Designing a minibinder against dihydrofolate reductase

Target, dihydrofolate reductase from the Terrabacteria group: MDSPSLTLIAAMDRNRAIGKGGRLPWHLPDDLRRFKALTLGHTVLMGRKTFESIGRPLPGRRNVVLTRNPNFQAEGVEVVPTLQAGLAGGEIMVIGGGEVYALALPLARRMWLTLVDTEITEADTFFPEFDPSEWRETGRAFHPADGQHPFSFSFLDLERR

Starting binder, the chain being edited: DDDDDDLEIFQYFQYFKFLAEELKKGSAKDRKKALKLLRKEFGYFEETFPDRVDEARRLLRKRLKKQ

The predicted pose of the binder on its target:
């Protein structure tokens, strides 16, 4: 059986913060546009809290929600109790939250990160620490702050060595 | 049917909720920054999605209400 192809897609501040109070602490339209371009037509895998934060399944994508809550169900999503149960063949885009990133990181072959040039006070959800020597940078693009983007940020593409 | 608009509106609503919390609990500096951002983002939202403005206002009133 071939191993699944997992890609982590995440936006984080300088301290790897990805959320505060169950919400993204920024609004970056061009990051959303990139997220759509990278995920459309693929499987997206997320935790229950991330799904509830989005509030509905993402259209044009196979939505998989990882939770150990046996009572959880939602129209338009596939619910799985373990990461392995969610690893149906093909490429899988892991979109959060922090616990799901941590579970997926050891199996991931790629990360498409957005590094937001800010430091969020009292953030409560973080991207897992990872060893940079295990990853090769395959792309980097800087996006300046502008009228619609209060922070500059960089797209960083990584592949596991 | 316009899935792109729905996700974009959702992200605006999430950010409005975030900014509302900053307005309630931040330092004077953080609250001033959050208010400036909220005015700007709400203005852009009004121009882009005028038919959803009443919903956004209700959301903000609810989040800014204090116990």

Every structure and effect on binding here comes from computation, not experiment.

Trial 1. Problem: With leucine in place of Asp3 and arginine in place of Phe18, is the binder predicted to outperform the starting design? Solution: No, it falls far short. In the binder's first helix, Asp3 rests against target Pro59, and Phe18 against target Lys20 and Pro25. The variant cannot be placed reliably; a positive arginine may be unwelcome beside that lysine, though neither edit is isolated.

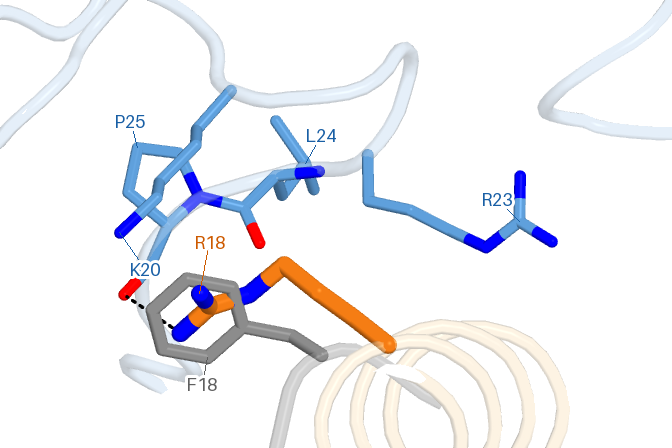
Arginine (orange) in place of Phe18 (gray), with target Lys20, Arg23 and Pro25 (blue). These views use one predicted model apiece and draw its polar contacts as dashes; some don't hold up in repeat predictions, and the text doesn't count them.

Trial 2. Problem: Does serine in place of Tyr15 leave less predicted affinity than the running best has? Solution: Yes, less. The first-helix tyrosine lies against target Pro25, Trp26 and His27. Serine yields no dependable binding arrangement, probably because it is too small to cover these rings.

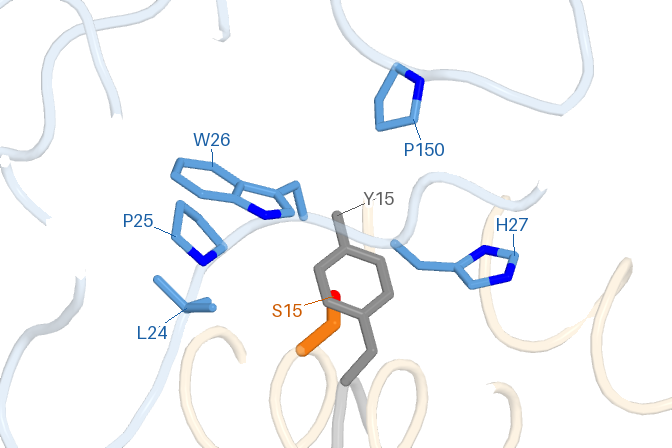
Serine in place of Tyr15, beside target Pro25, Trp26 and His27.

Trial 3. Problem: Which way does predicted affinity move with serine in place of Tyr15, methionine in place of both Lys25 and Lys33, and histidine in place of Arg63? Solution: Downward. The lysines make little contact, while Arg63 sits near the like-charged target Arg23. Docking is again uncertain, so any relief of repulsion apparently cannot make up for the missing tyrosine.

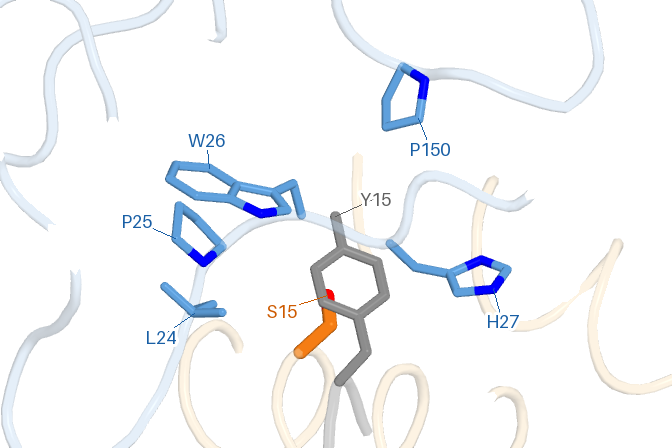
Serine in place of Tyr15, near target Pro25, His27 and Pro150.

Trial 4. Problem: Is binding expected to be better or worse with isoleucine in place of Tyr15, aspartate in place of both Lys17 and Glu22, and leucine in place of Lys40? Solution: Far worse. The edits remove the aromatic ring and shorten side chains that reach target Arg23 (Lys17) and Lys20 (Glu22); Lys40 only grazes target Gly147. No clear binding mode emerges, perhaps because several supports change together.

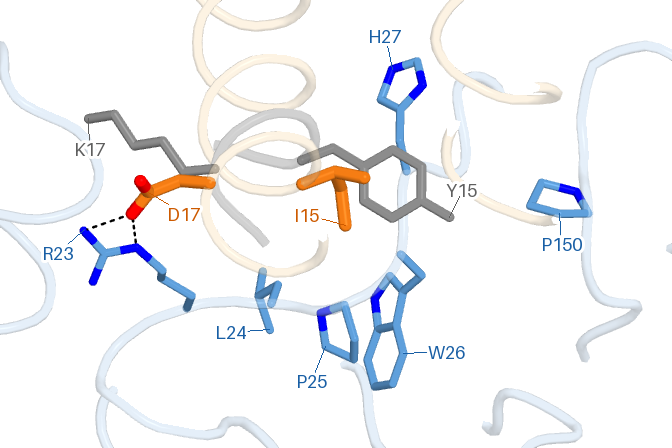
Isoleucine in place of Tyr15 and aspartate in place of Lys17, near target Arg23, Pro25 and Trp26.

Trial 5. Problem: Is glutamine in place of Glu41 predicted to beat the running best? Solution: Yes, and it is carried forward. This second-helix residue trades a hydrogen bond to target His27 for one to the backbone of target Gln148, and binder Lys40 settles against target Gly147. Unlike glutamate, glutamine can donate a hydrogen bond, which may suit this loop.

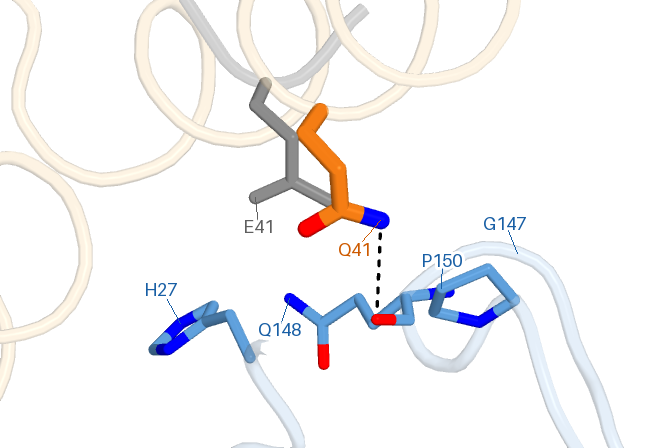
Glutamine in place of Glu41, with target His27, Gly147 and Gln148.

Trial 6. Problem: Is there less predicted affinity with serine in place of Asp1, methionine in place of Leu7, leucine in place of Glu8 and phenylalanine in place of Tyr15? Solution: No, more, and all four are kept. Leu8 nestles against target His27 and Pro29, which glutamate only brushes. Phe15 keeps tyrosine's partners and adds target Pro150. Met7 still meets target Leu32 and Leu58, Ser1 makes little contact, and binder Gln11 gains hydrogen bonds to target His27 and the Leu28 backbone. Better nonpolar packing plausibly helps, but the credit is shared.

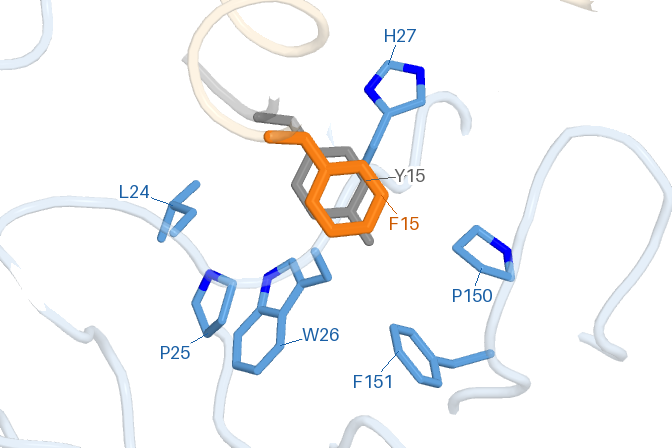
Phenylalanine in place of Tyr15, among target Pro25, Trp26, His27 and Pro150.

Trial 7. Problem: Where does computed affinity go with leucine in place of Phe45? Solution: Sharply downward. Neither side chain steadily touches the target, so direct contacts offer no explanation. The second-helix phenylalanine may support the binder's own fold.

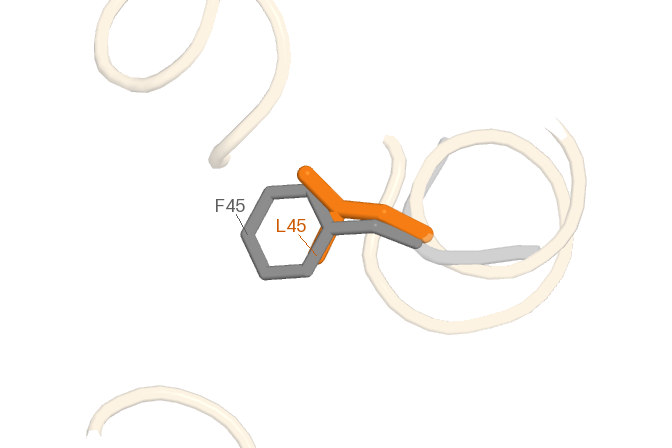
Leucine in place of Phe45, with no target residue close enough to draw.

Trial 8. Problem: Would modelled binding be better or worse with glutamate in place of both Asp6 and Asp30, arginine in place of Lys17 and leucine in place of Glu22? Solution: Much worse. In the running best, Glu22 forms a salt bridge with target Lys20, Asp30 hydrogen-bonds to target Thr121, and Lys17 leans on target Arg23. Leucine cannot keep that bridge, but with four edits and no trustworthy placement, the cause stays open.

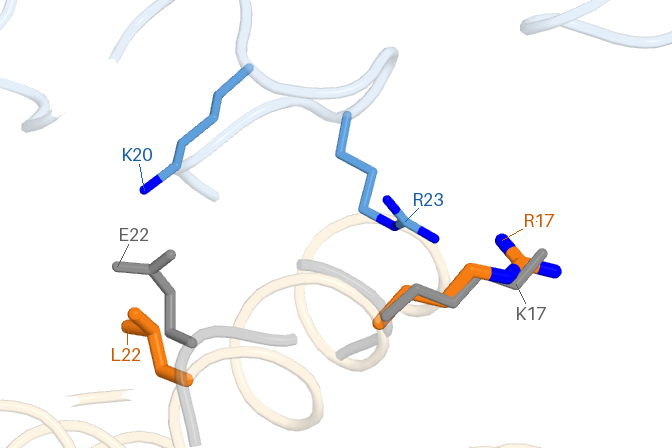
Arginine in place of Lys17 and leucine in place of Glu22, with target Lys20 and Arg23.

Trial 9. Problem: Is the running best predicted to be surpassed with tyrosine in place of Asp4, tryptophan in place of Lys17, isoleucine in place of Phe18 and glutamine in place of Thr48? Solution: No, the variant underperforms. Tyr4 reaches target Pro29, Leu32 and Arg33 but gives up a salt bridge to target Lys36. Ile18 exchanges target Pro25 for Arg23, while Trp17 and Gln48 keep the old partners. The lost bridge or aromatic packing may outweigh the gains.

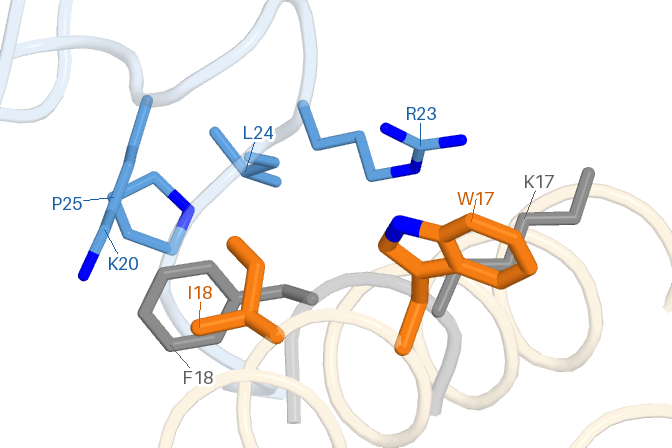
Isoleucine in place of Phe18 and tryptophan in place of Lys17, by target Lys20, Arg23 and Pro25.

Trial 10. Problem: Does arginine in place of binder Lys36 lower predicted affinity? Solution: No, it stays about the same, and the edit is not kept. Both side chains are positive, and neither steadily reaches the target from this second-helix position.

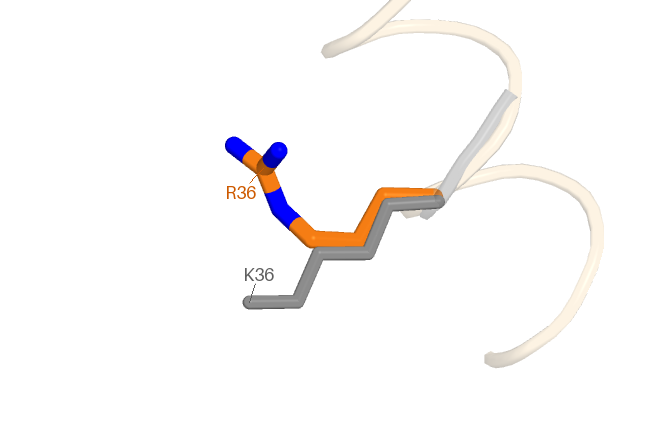
Arginine in place of binder Lys36, with no target residue near enough to show.

Trial 11. Problem: In which direction does predicted affinity move with glutamate in place of Tyr12 and phenylalanine in place of Tyr44? Solution: Steeply downward. Glu12 still touches target His27 and adds a hydrogen bond to it, and Phe44 still meets target Gly147, so these contacts do not explain the drop. Binder Leu8 loses its packing with that histidine and Gln11 its hydrogen bond, suggesting a disturbed fit.

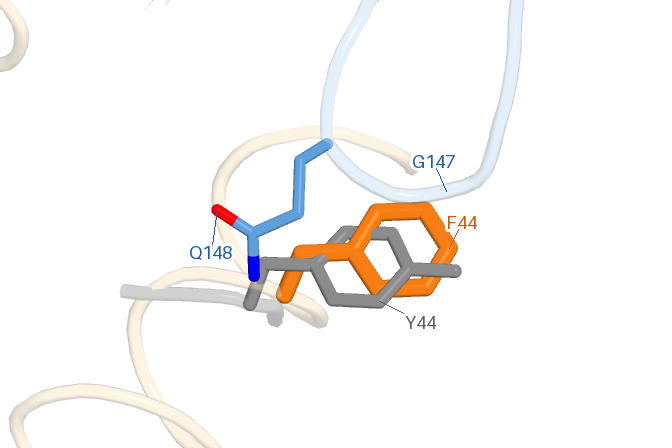
Phenylalanine in place of Tyr44, beside target Gly147 and Gln148.

Trial 12. Problem: Is binding predicted to improve or worsen with tyrosine in place of Met7, methionine in place of Leu8, serine in place of Gln14 and valine in place of Phe18? Solution: It worsens greatly. Gln14 is peripheral, but Met7 covers target Leu32 and Leu58, Leu8 target His27 and Pro29, and Phe18 target Lys20 and Pro25. The variant finds no convincing fit, possibly because three packing side chains change shape at once.

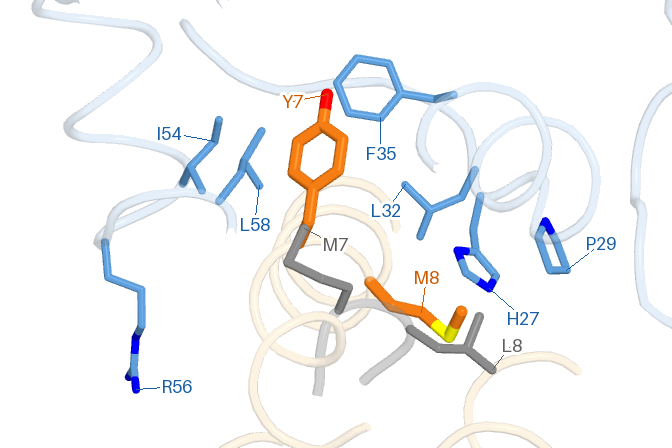
Tyrosine in place of Met7 and methionine in place of Leu8, near target Pro29, Leu32 and Leu58.

Trial 13. Problem: Are glutamine in place of Lys40 and alanine in place of Tyr44 expected to improve on the running best? Solution: Yes, and both are carried forward. Gln40 hydrogen-bonds to the backbone of target Asp146, whereas lysine only skims that loop. Ala44 largely gives up contact with target Gly147, and binder Gln41 gains a hydrogen bond to target His27. Either the new bonds or the reduced bulk could be responsible.

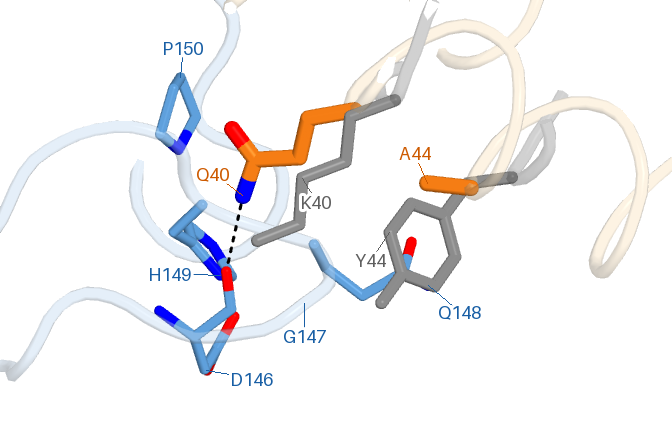
Glutamine in place of Lys40 and alanine in place of Tyr44, along target Asp146 to Pro150.

Trial 14. Problem: Does the binder retain less predicted affinity with glutamate in place of Asp3 and glycine in place of Gln11? Solution: No, it holds more, and both edits stay. The longer Glu3 rests on target Pro59, which aspartate by now scarcely reaches. Gly11 loses contact with target Leu32, while binder Met7 gains target Arg33. Glycine usually destabilizes helices, but here it may allow a closer approach; its effect is not isolated.

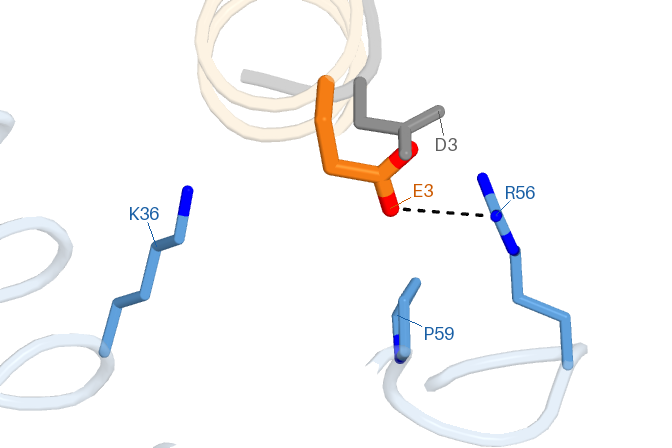
Glutamate in place of Asp3, with target Lys36, Arg56 and Pro59.

Trial 15. Problem: Which way does computed affinity shift with glutamate in place of Lys17 and lysine in place of Arg39? Solution: Hardly at all, so the running best stands. Glu17 turns a like-charge pairing with target Arg23 into a salt bridge, and binder position 39 stays out of steady contact. Competition from water may make the bridge worth little.

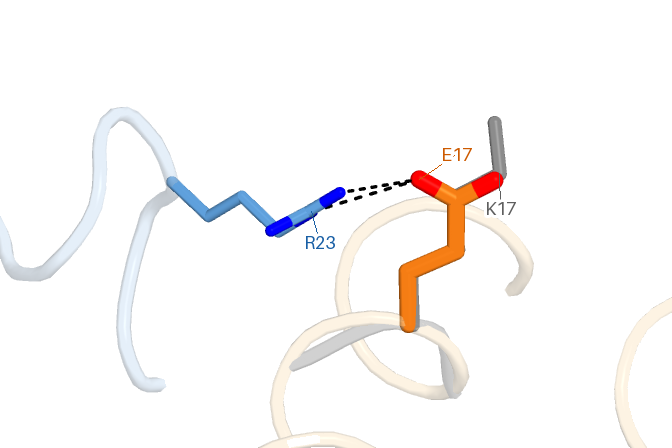
Glutamate in place of Lys17, next to target Arg23.

Trial 16. Problem: Would predicted binding be better or worse with glutamate in place of Leu8? Solution: Worse. Glutamate gains a salt bridge with target Arg33 but loses packing against target Pro29, and binder Met7 comes away from target Leu32 and Arg33. This single edit suggests that nonpolar contact matters more here than charge pairing.

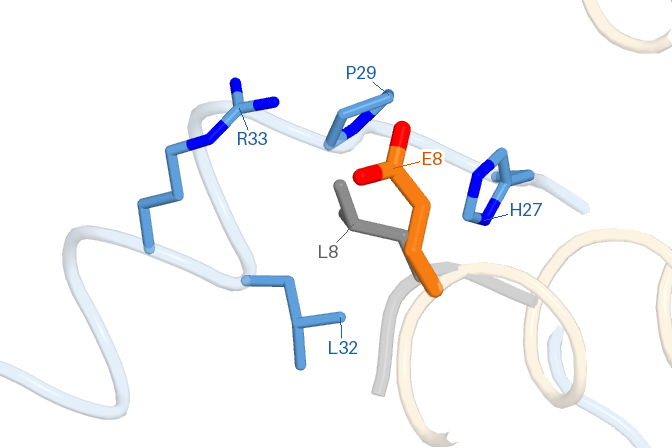
Glutamate in place of Leu8, among target Pro29, Leu32 and Arg33.

Trial 17. Problem: Is lysine in place of Phe10 predicted to outperform the running best? Solution: No, it is on par and is not kept. Contact with target Ile54 gives way to a like-charge approach to target Arg56. Binder Asp6 gains a salt bridge with that arginine, which may compensate.

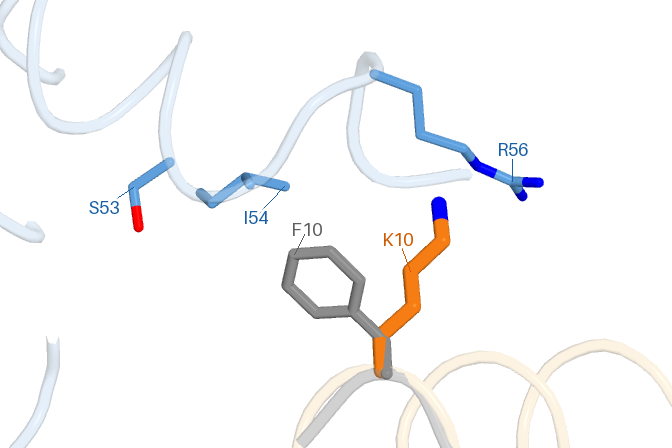
Lysine in place of Phe10, near target Ser53, Ile54 and Arg56.

The overall best design combines the edits of trials 5, 6, 13 and 14 and is predicted to bind far better than the start: SDEDDDMLIFGYFQFFKFLAEELKKGSAKDRKKALKLLRQQFGAFEETFPDRVDEARRLLRKRLKKQ

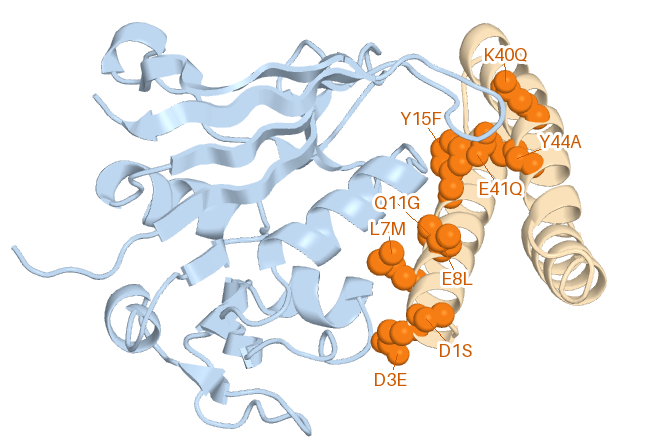
The final complex, with the target pale blue, the binder pale orange and side chains that differ from the start as orange spheres.

The predictions favor a first helix with aromatic and nonpolar side chains facing the target: Phe15 on target Pro25, Trp26 and His27, Leu8 on target Pro29, and Met7 on target Leu32. Grouped edits suggest, less firmly, keeping the rings of binder Tyr12 and Phe18, and the acids Asp4 and Glu22 opposite target Lys36 and Lys20. On the second helix, they favor neutral amides at positions 41 and, together with a small Ala44, 40, facing the target loop from Asp146 to Pro150.

They disfavor a small polar residue at binder position 15, an acid at 8, and leucine at 45, even though Phe45 makes no steady target contact. An added salt bridge does not by itself promise better predicted binding, especially when it costs nonpolar packing.